Client: A threonine on one of my target's helices nestles against three framework side chains of a nanobody. The target is a bacterial DUF952 domain-containing protein, and residues are numbered sequentially along each chain.

Target: MLIYHVVKKCKWRLCEEGEDYEAESLHTEGFIHCSFQFQLEDVLRRYFADERKVIILHVNSFLLRSEIIVEPATNGEFYPHVYGRINRSAIIKVEERTIFFDAREF

Starting nanobody: EVQLVESGGGLVQPGGSLRLSCAASGFTLSDYHINWVRQAPGKGLEWIGRIDNDGDTRYNPSLQSLVTISRDNSKNTLYLQMNSLRAEDTATYYCARLEYFNPPKSYWGQGTTVTVSS

Predicted complex (target, then binder):
């Protein structure tokens, strides 16, 4: 099963190639925030709309060494949380995504 | 106005115990997940644990035998009980209401300093 992690391009550039991935939330909340595929577009719209580009890590949960716990966020929706670093071998795709306003607004 | 205020820090001898408090104002604690995080001098942040809005707790595995998080909803106050303290537990301790998907809505306390010294 694939899960998705959105990271700012500038933050992704700071990650050393070959090292397991970690996000700041691992040190402040104990886990890395991820999303299911059906949640991804809403996450991008709600929280990354002011970014021009983001990086989306496609993570194969079968290959992930860290524990995944599906638990509710403050909004009551259930999200996959990764309690540890994301091993590079579980990142099957590094997607650069351009963020656009909704076309109906123009 | 949303605020978090930590208290209860101070000097404690090795092997001692200490209870820290986090008083919340401007919101109801039981509506949010709240984290305890610490920072030792010259070190990065270390997650201690979290109490969820429903009252469930989860801890950093390296600390789980030493700490207990509790909440008193009538006082809108969160607690961190620490036992068997050692010099390596010297740090500034923070409580935080974090919003990963909306970082400007994250709130940190000012921190309270715990010094463990023989």
């Amino acid at each position: 099963m694939l899960i998705y992690h959105v990271v700012k391009k500038c933050k992704w550039r700071l990650c050393e190639e070959g090292e397991d991935y970690e996000a700041e939330s691992l040190h402040t909340e104990g886990f890395i925030h991820c999303s299911f595929q059906f949640q991804l577009e809403d996450v991008l719209r709600r929280y990354f709309a002011d970014e021009r580009k983001v990086i989306i890590l496609h993570v194969n949960s079968f290959l992930l060494r860290s524990e995944i716990i599906v638990e509710p966020a403050t909004n009551g929706e259930f999200y996959p949380h990764v309690y540890g670093r994301i091993n590079r071998s579980a990142i099957i795709k590094v997607e650069e995504r351009t963020i656009f306003f909704d076309a109906r607004e123009f | 106005e949303v605020q978090l205020v930590e208290s209860g820090g101070g000097l404690v001898q090795p092997g001692g115990s200490l209870r820290l408090s986090c008083a919340a104002s401007g919101f109801t604690l039981s509506d949010y997940h709240i984290n305890w995080v610490r920072q030792a001098p010259g070190k990065g942040l270390e997650w201690i644990g979290r109490i969820d809005n429903d009252g469930d707790t989860r801890y950093n595995p390296s600390l789980q035998s030493l700490v207990t998080i509790s909440r008193d909803n009538s006082k809108n106050t969160l607690y961190l009980q620490m036992n068997s303290l050692r010099a390596e537990d010297t740090a500034t301790y923070y409580c935080a209401r974090l919003e990963y998907f909306n970082p400007p809505k994250s709130y940190w306390g000012q921190g309270t300093t715990v010094t463990v010294s023989s």

How do they meet?

Consultant: Every structure and outcome here reflects a computed view of the interface, not a laboratory measurement. That threonine is target T28, touched by binder V37, W47 and W108. The binder's CDR2 loop faces target E71 and Y83, while CDR3 reaches target H33, V43 and Y47. Each variant builds on, and is compared with, the best design so far, the reference.

Client: Does D52F in CDR2 reduce the binder's affinity for the target?

Consultant: No, predicted affinity increases greatly. D52 has no steady partner, whereas F52 rests against target E71 and P72. The ring probably adds nonpolar contact while removing a negative charge near the glutamate. This variant becomes the reference.

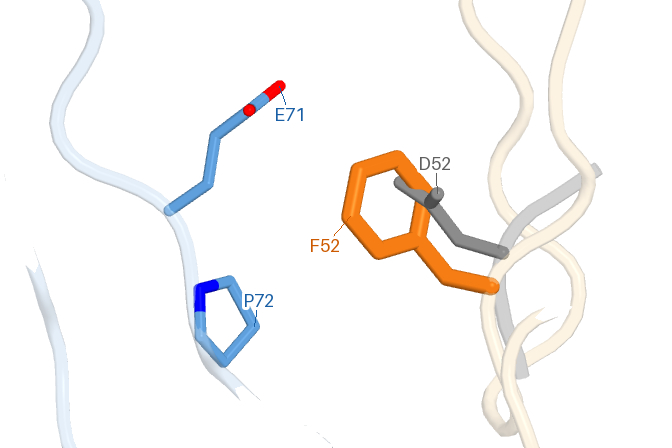
D52F beside target E71 and P72, with the old side chain gray, the new one orange and target residues blue. In every panel, a dashed line is a polar contact in that particular model; the description keeps to bonds found in a majority of the models.

Client: Would Y100N in CDR3 compromise the binder's hold?

Consultant: Yes, it is predicted to compromise it severely. Y100 lies against target H33, Y47 and Y79 and hydrogen-bonds to the backbone of C34. Asparagine may be unable to replace those contacts, though the variant has no reliable pose to inspect. Y100 stays.

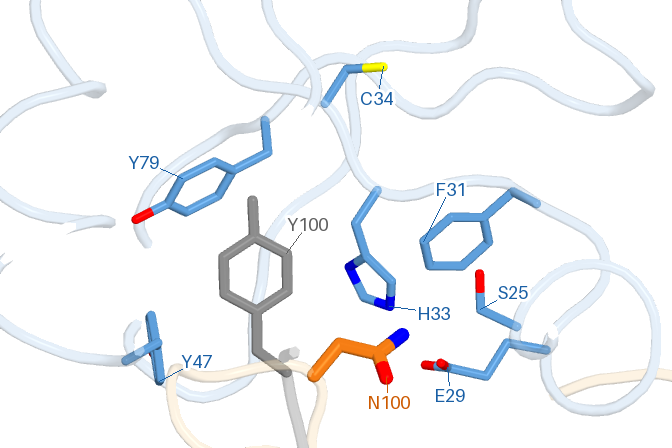
Y100N laid onto the earlier pose, near target H33, C34, Y47 and Y79.

Client: Would you expect N35S in CDR1 with L98K in CDR3 to destabilise the complex?

Consultant: Yes, I expect it to be strongly destabilised. Binder N35 only grazes target T28 and E29, while L98 sits against both. Confining a charged lysine there could be costly, but the variant's placement is uncertain and the two effects cannot be separated. Neither replacement is kept.

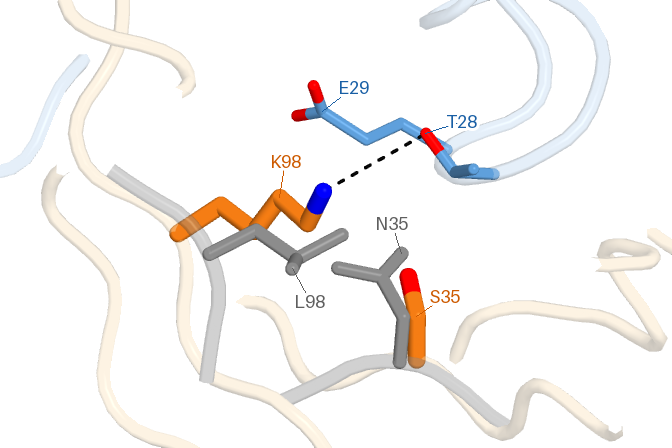
N35S and L98K beside target T28 and E29.

Client: Say whether R50E in CDR2 with F101S in CDR3 hurts or helps binding.

Consultant: It hurts predicted binding badly. R50 forms a salt bridge with target E71, touches F31, and hydrogen-bonds to Y83 and the E29 backbone. Binder F101 fits among target H33, V43, Y47 and F48. No dependable pose emerges; charge repulsion from E71, lost hydrophobic contact, or both could be responsible. The reference stands.

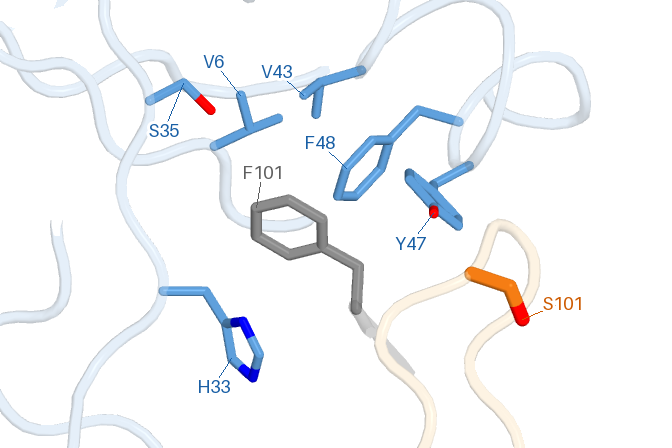
F101S laid onto the earlier pose, among target H33, V43, Y47 and F48.

Client: True or false: R58Y in CDR2 with Y100I makes a weaker binder.

Consultant: True, it is predicted to be far weaker. R58 lies along target I69, E71 and Y83 and pairs with E71's charge, which neutral tyrosine cannot do. Isoleucine, meanwhile, lacks Y100's ring and hydroxyl. The variant cannot be placed with confidence, and either loss might matter. Both replacements are dropped.

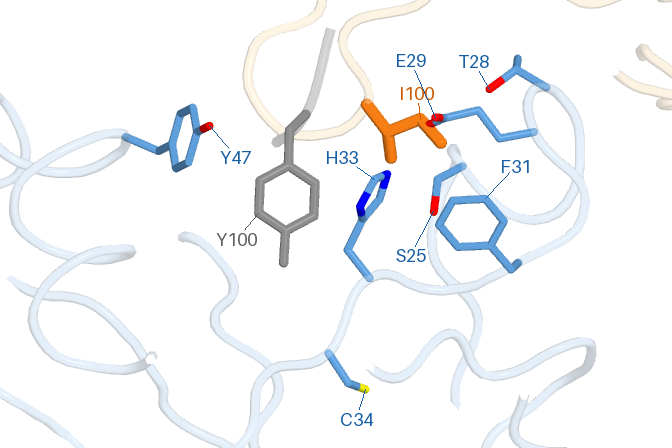
Y100I laid onto the earlier pose, near target H33, C34 and Y47.

Client: Would the P104E variant, in CDR3, bind better or worse than the reference?

Consultant: Better, by prediction. Neither proline nor glutamate touches the target steadily in this comparison, so the contacts leave the gain unexplained. E104 joins F52 in the reference.

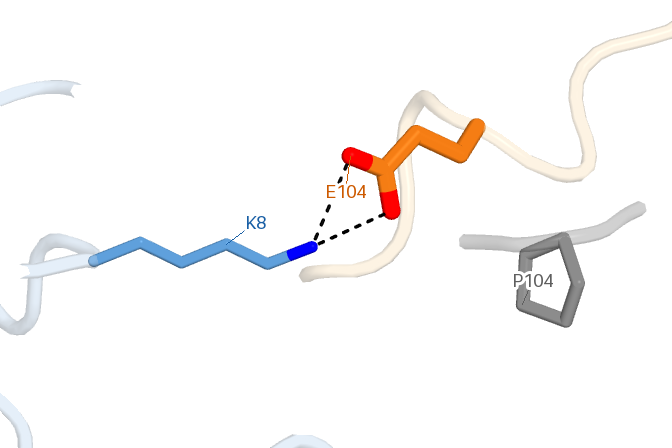
P104E near target K8, with the old binder laid onto the new pose.

Client: Does L98R with Y100L reduce affinity?

Consultant: Yes, predicted affinity falls sharply. In the reference, L98 meets target T28 and E29, and Y100 meets target H33. The variant introduces a long, charged side chain and removes a ring, but without a trustworthy pose I cannot divide the blame. Neither is carried forward.

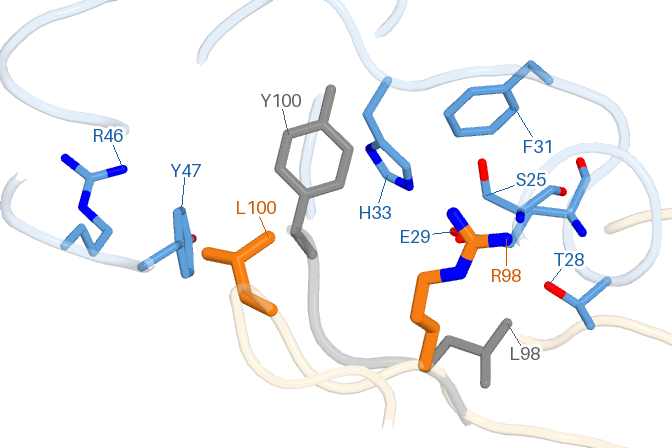
L98R and Y100L laid onto the earlier pose, near target T28, E29, H33 and Y47.

Client: Would R58I compromise the hold?

Consultant: Yes, the modelled hold loosens greatly. Arginine offers both a long chain against target I69 and Y83 and a salt bridge to E71. Isoleucine is shorter and uncharged, so it probably cannot do both jobs, though its pose is unresolved. R58 stays.

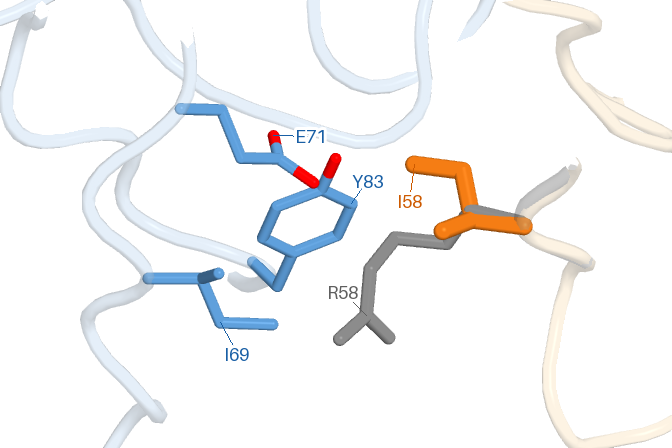
R58I laid onto the earlier pose, beside target I69, E71 and Y83.

Client: Would you expect H33K, in the binder's CDR1, to destabilise the complex?

Consultant: Yes, I expect a large loss of stability. Lysine keeps histidine's hydrogen bond to the backbone of target P72 but loses the contact with A73. Binder F52 also parts from target E71, while binder Y100 picks up target S25. The compact histidine may seat this region better than a flexible lysine, and it is retained.

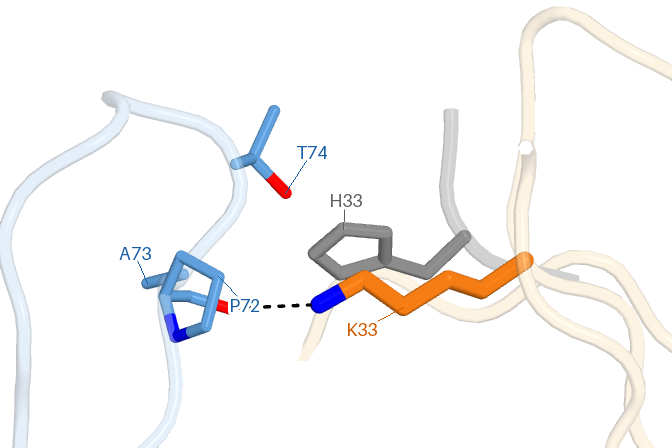
Binder H33K beside target P72, A73 and T74.

Client: Say whether Y100L alone hurts or helps.

Consultant: It hurts a great deal in the prediction. Leucine settles against target A73 and Y79 instead of target H33. Nonpolar contact alone apparently does not satisfy this position, so the reference is unchanged.

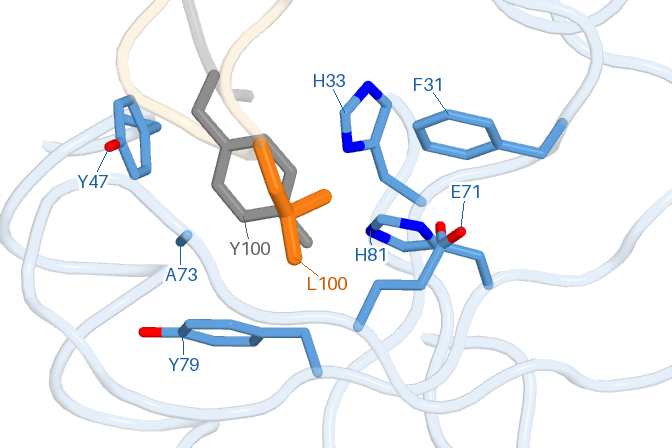
Y100L among target H33, Y47, A73 and Y79.

Client: True or false: R58F makes a weaker binder.

Consultant: True, computed binding is much weaker, with no credible pose. A ring might in principle suit target I69 and Y83, but it cannot replace the salt bridge to E71. Together with R58I, this suggests that arginine's charge or reach matters. R58 remains.

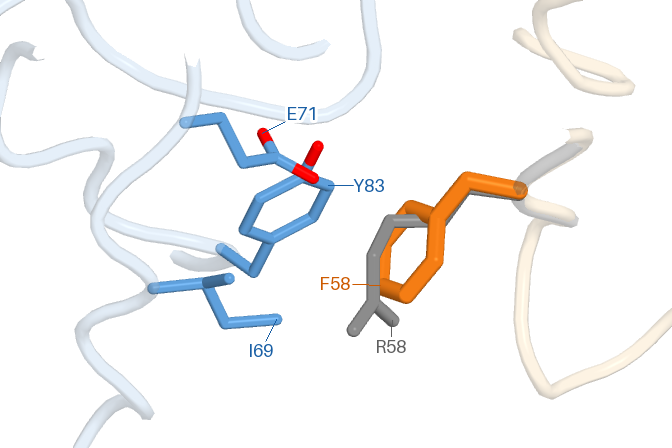
R58F laid onto the earlier pose, beside target I69, E71 and Y83.

Client: Would the variant with N35D and F101E bind better or worse?

Consultant: Far worse than the reference, according to the prediction. N35 touches target E29, and F101 covers target V43 and Y47. One new acid would face another acid, and the other a hydrophobic patch. Either could be unfavorable, but no firm pose settles it. Neither is kept.

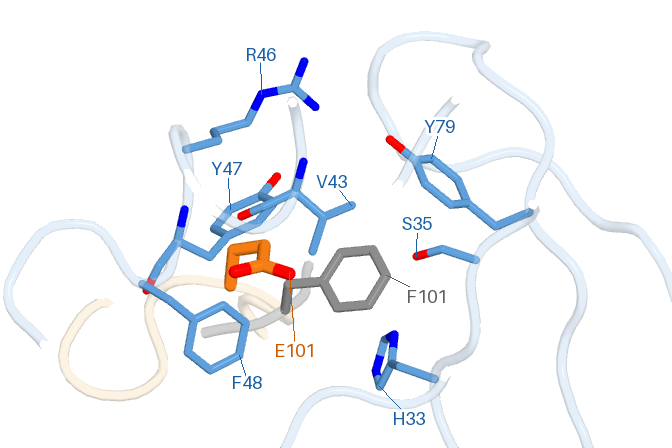
F101E laid onto the earlier pose, near target V43, Y47, F48 and Y79.

Client: Does E104D reduce affinity?

Consultant: No, predicted affinity seems steady. The shorter aspartate forms a salt bridge with target K8, where glutamate has no steady contact. Such pairs often gain little when water competes for the charges, which may apply here. E104 stays.

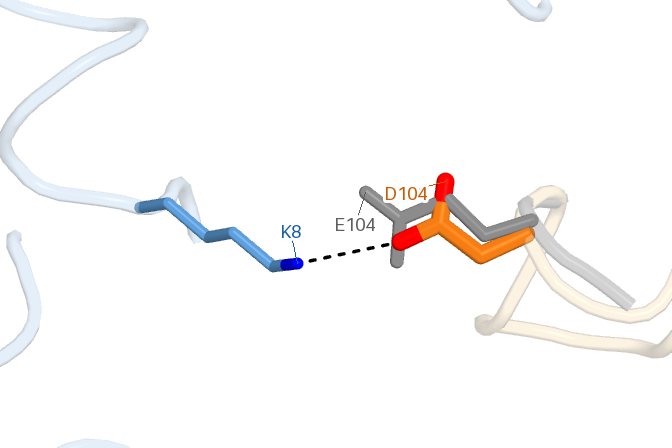
E104D beside target K8.

Client: Would L98A compromise the hold?

Consultant: Unlikely; the modelled hold stays about the same. Alanine gives up leucine's contact with target T28 but still meets E29, suggesting that the extra bulk contributes little. The reference is unchanged.

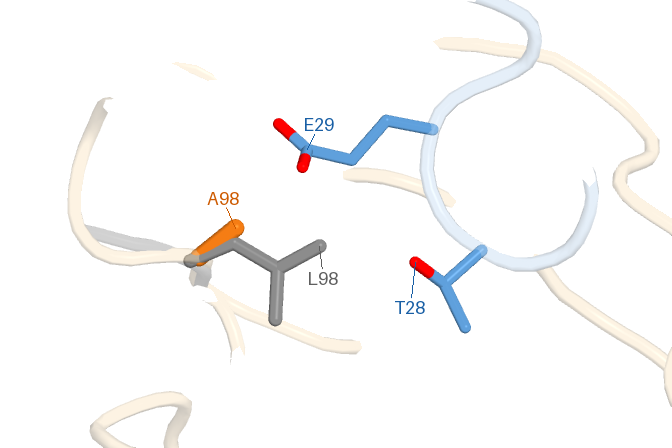
L98A beside target T28 and E29.

Client: Would you expect L98Y to destabilise the complex?

Consultant: Yes, the complex is predicted to be less stable. Tyrosine keeps the contacts with target T28 and E29 and even adds a hydrogen bond to the T28 backbone, so the contacts do not explain the loss. Crowding is one possibility. The replacement is dropped.

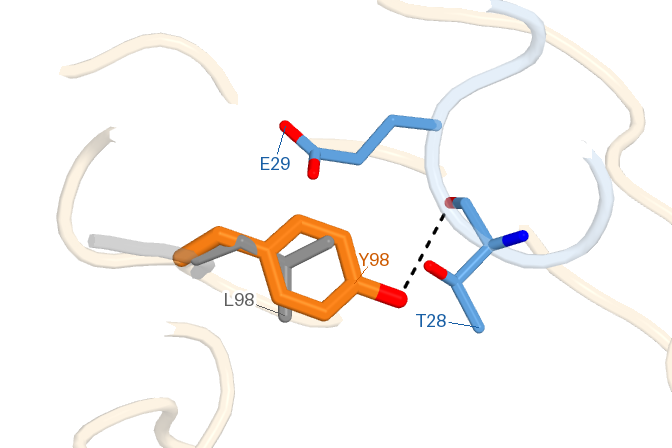
L98Y beside target T28 and E29.

Client: Say whether L98A with Y100D hurts or helps.

Consultant: It helps predicted binding. A98 again keeps only target E29. Position 100 leaves target H33 for Y47 and A73, and hydrogen-bonds to the T74 backbone. Elsewhere, binder F101 gains target C34, and binder E104 forms a salt bridge with target K11. Since L98A alone changes little, aspartate probably drives the gain, though it may need the alanine nearby. Both enter the reference.

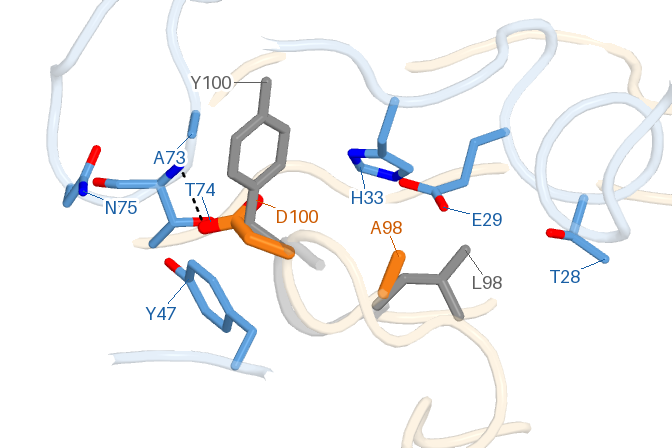
L98A and Y100D among target T28, E29, H33, Y47, A73 and T74.

Client: True or false: D100S makes a weaker binder.

Consultant: True, it is predicted to be weaker. Serine still touches target Y47 but loses A73 and the hydrogen bond to T74. Aspartate's longer reach and carboxylate probably suit that loop better, so D100 stays.

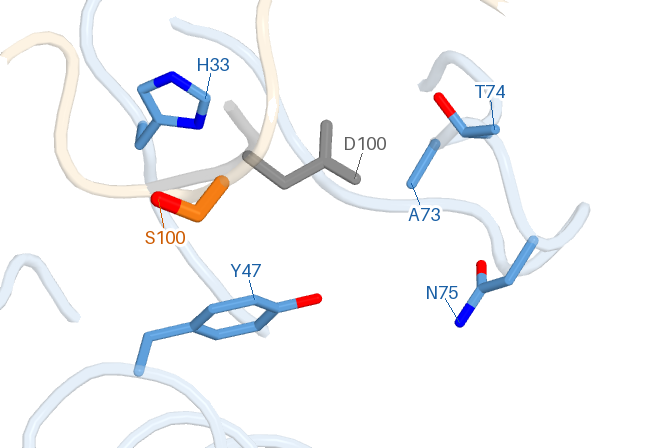
D100S near target Y47, A73 and T74.

Client: Which design ranks highest overall?

Consultant: The one carrying D52F, L98A, Y100D and P104E. It is predicted to bind far better than the start, with a confidently modelled interface.

Its sequence: EVQLVESGGGLVQPGGSLRLSCAASGFTLSDYHINWVRQAPGKGLEWIGRIFNDGDTRYNPSLQSLVTISRDNSKNTLYLQMNSLRAEDTATYYCARAEDFNPEKSYWGQGTTVTVSS

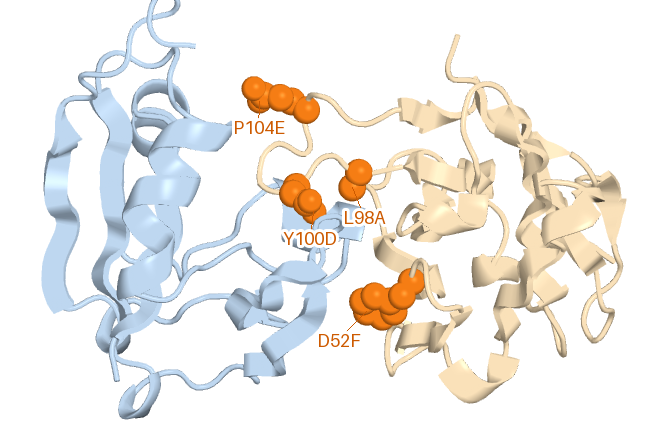
The whole final complex, with the target pale blue, the binder pale orange and side chains that differ from the start as orange spheres.

Client: What does this target want from a binder?

Consultant: Around target E71, P72 and Y83, the predictions favor phenylalanine at binder position 52, arginine at 58 and histidine at 33. They also support keeping binder R50 paired with target E71, and binder F101 on the hydrophobic patch at target V43 and Y47, although those two are only replaced alongside other residues. Framework V37, W47 and W108 cover target T28 and are never varied.

In CDR3, the predictions favor aspartate at 100, reaching the backbone of target T74, together with alanine at 98. Either acid suits 104, near target K8 and K11, though target E24 puts a like charge nearby. They disfavor hydrophobic replacements at 58, lysine at 33, tyrosine at 98, and asparagine, leucine or serine at 100. Positive charge at 98, acids at 35 or 50, and polar side chains at 101 also look risky, on the weaker evidence of paired replacements.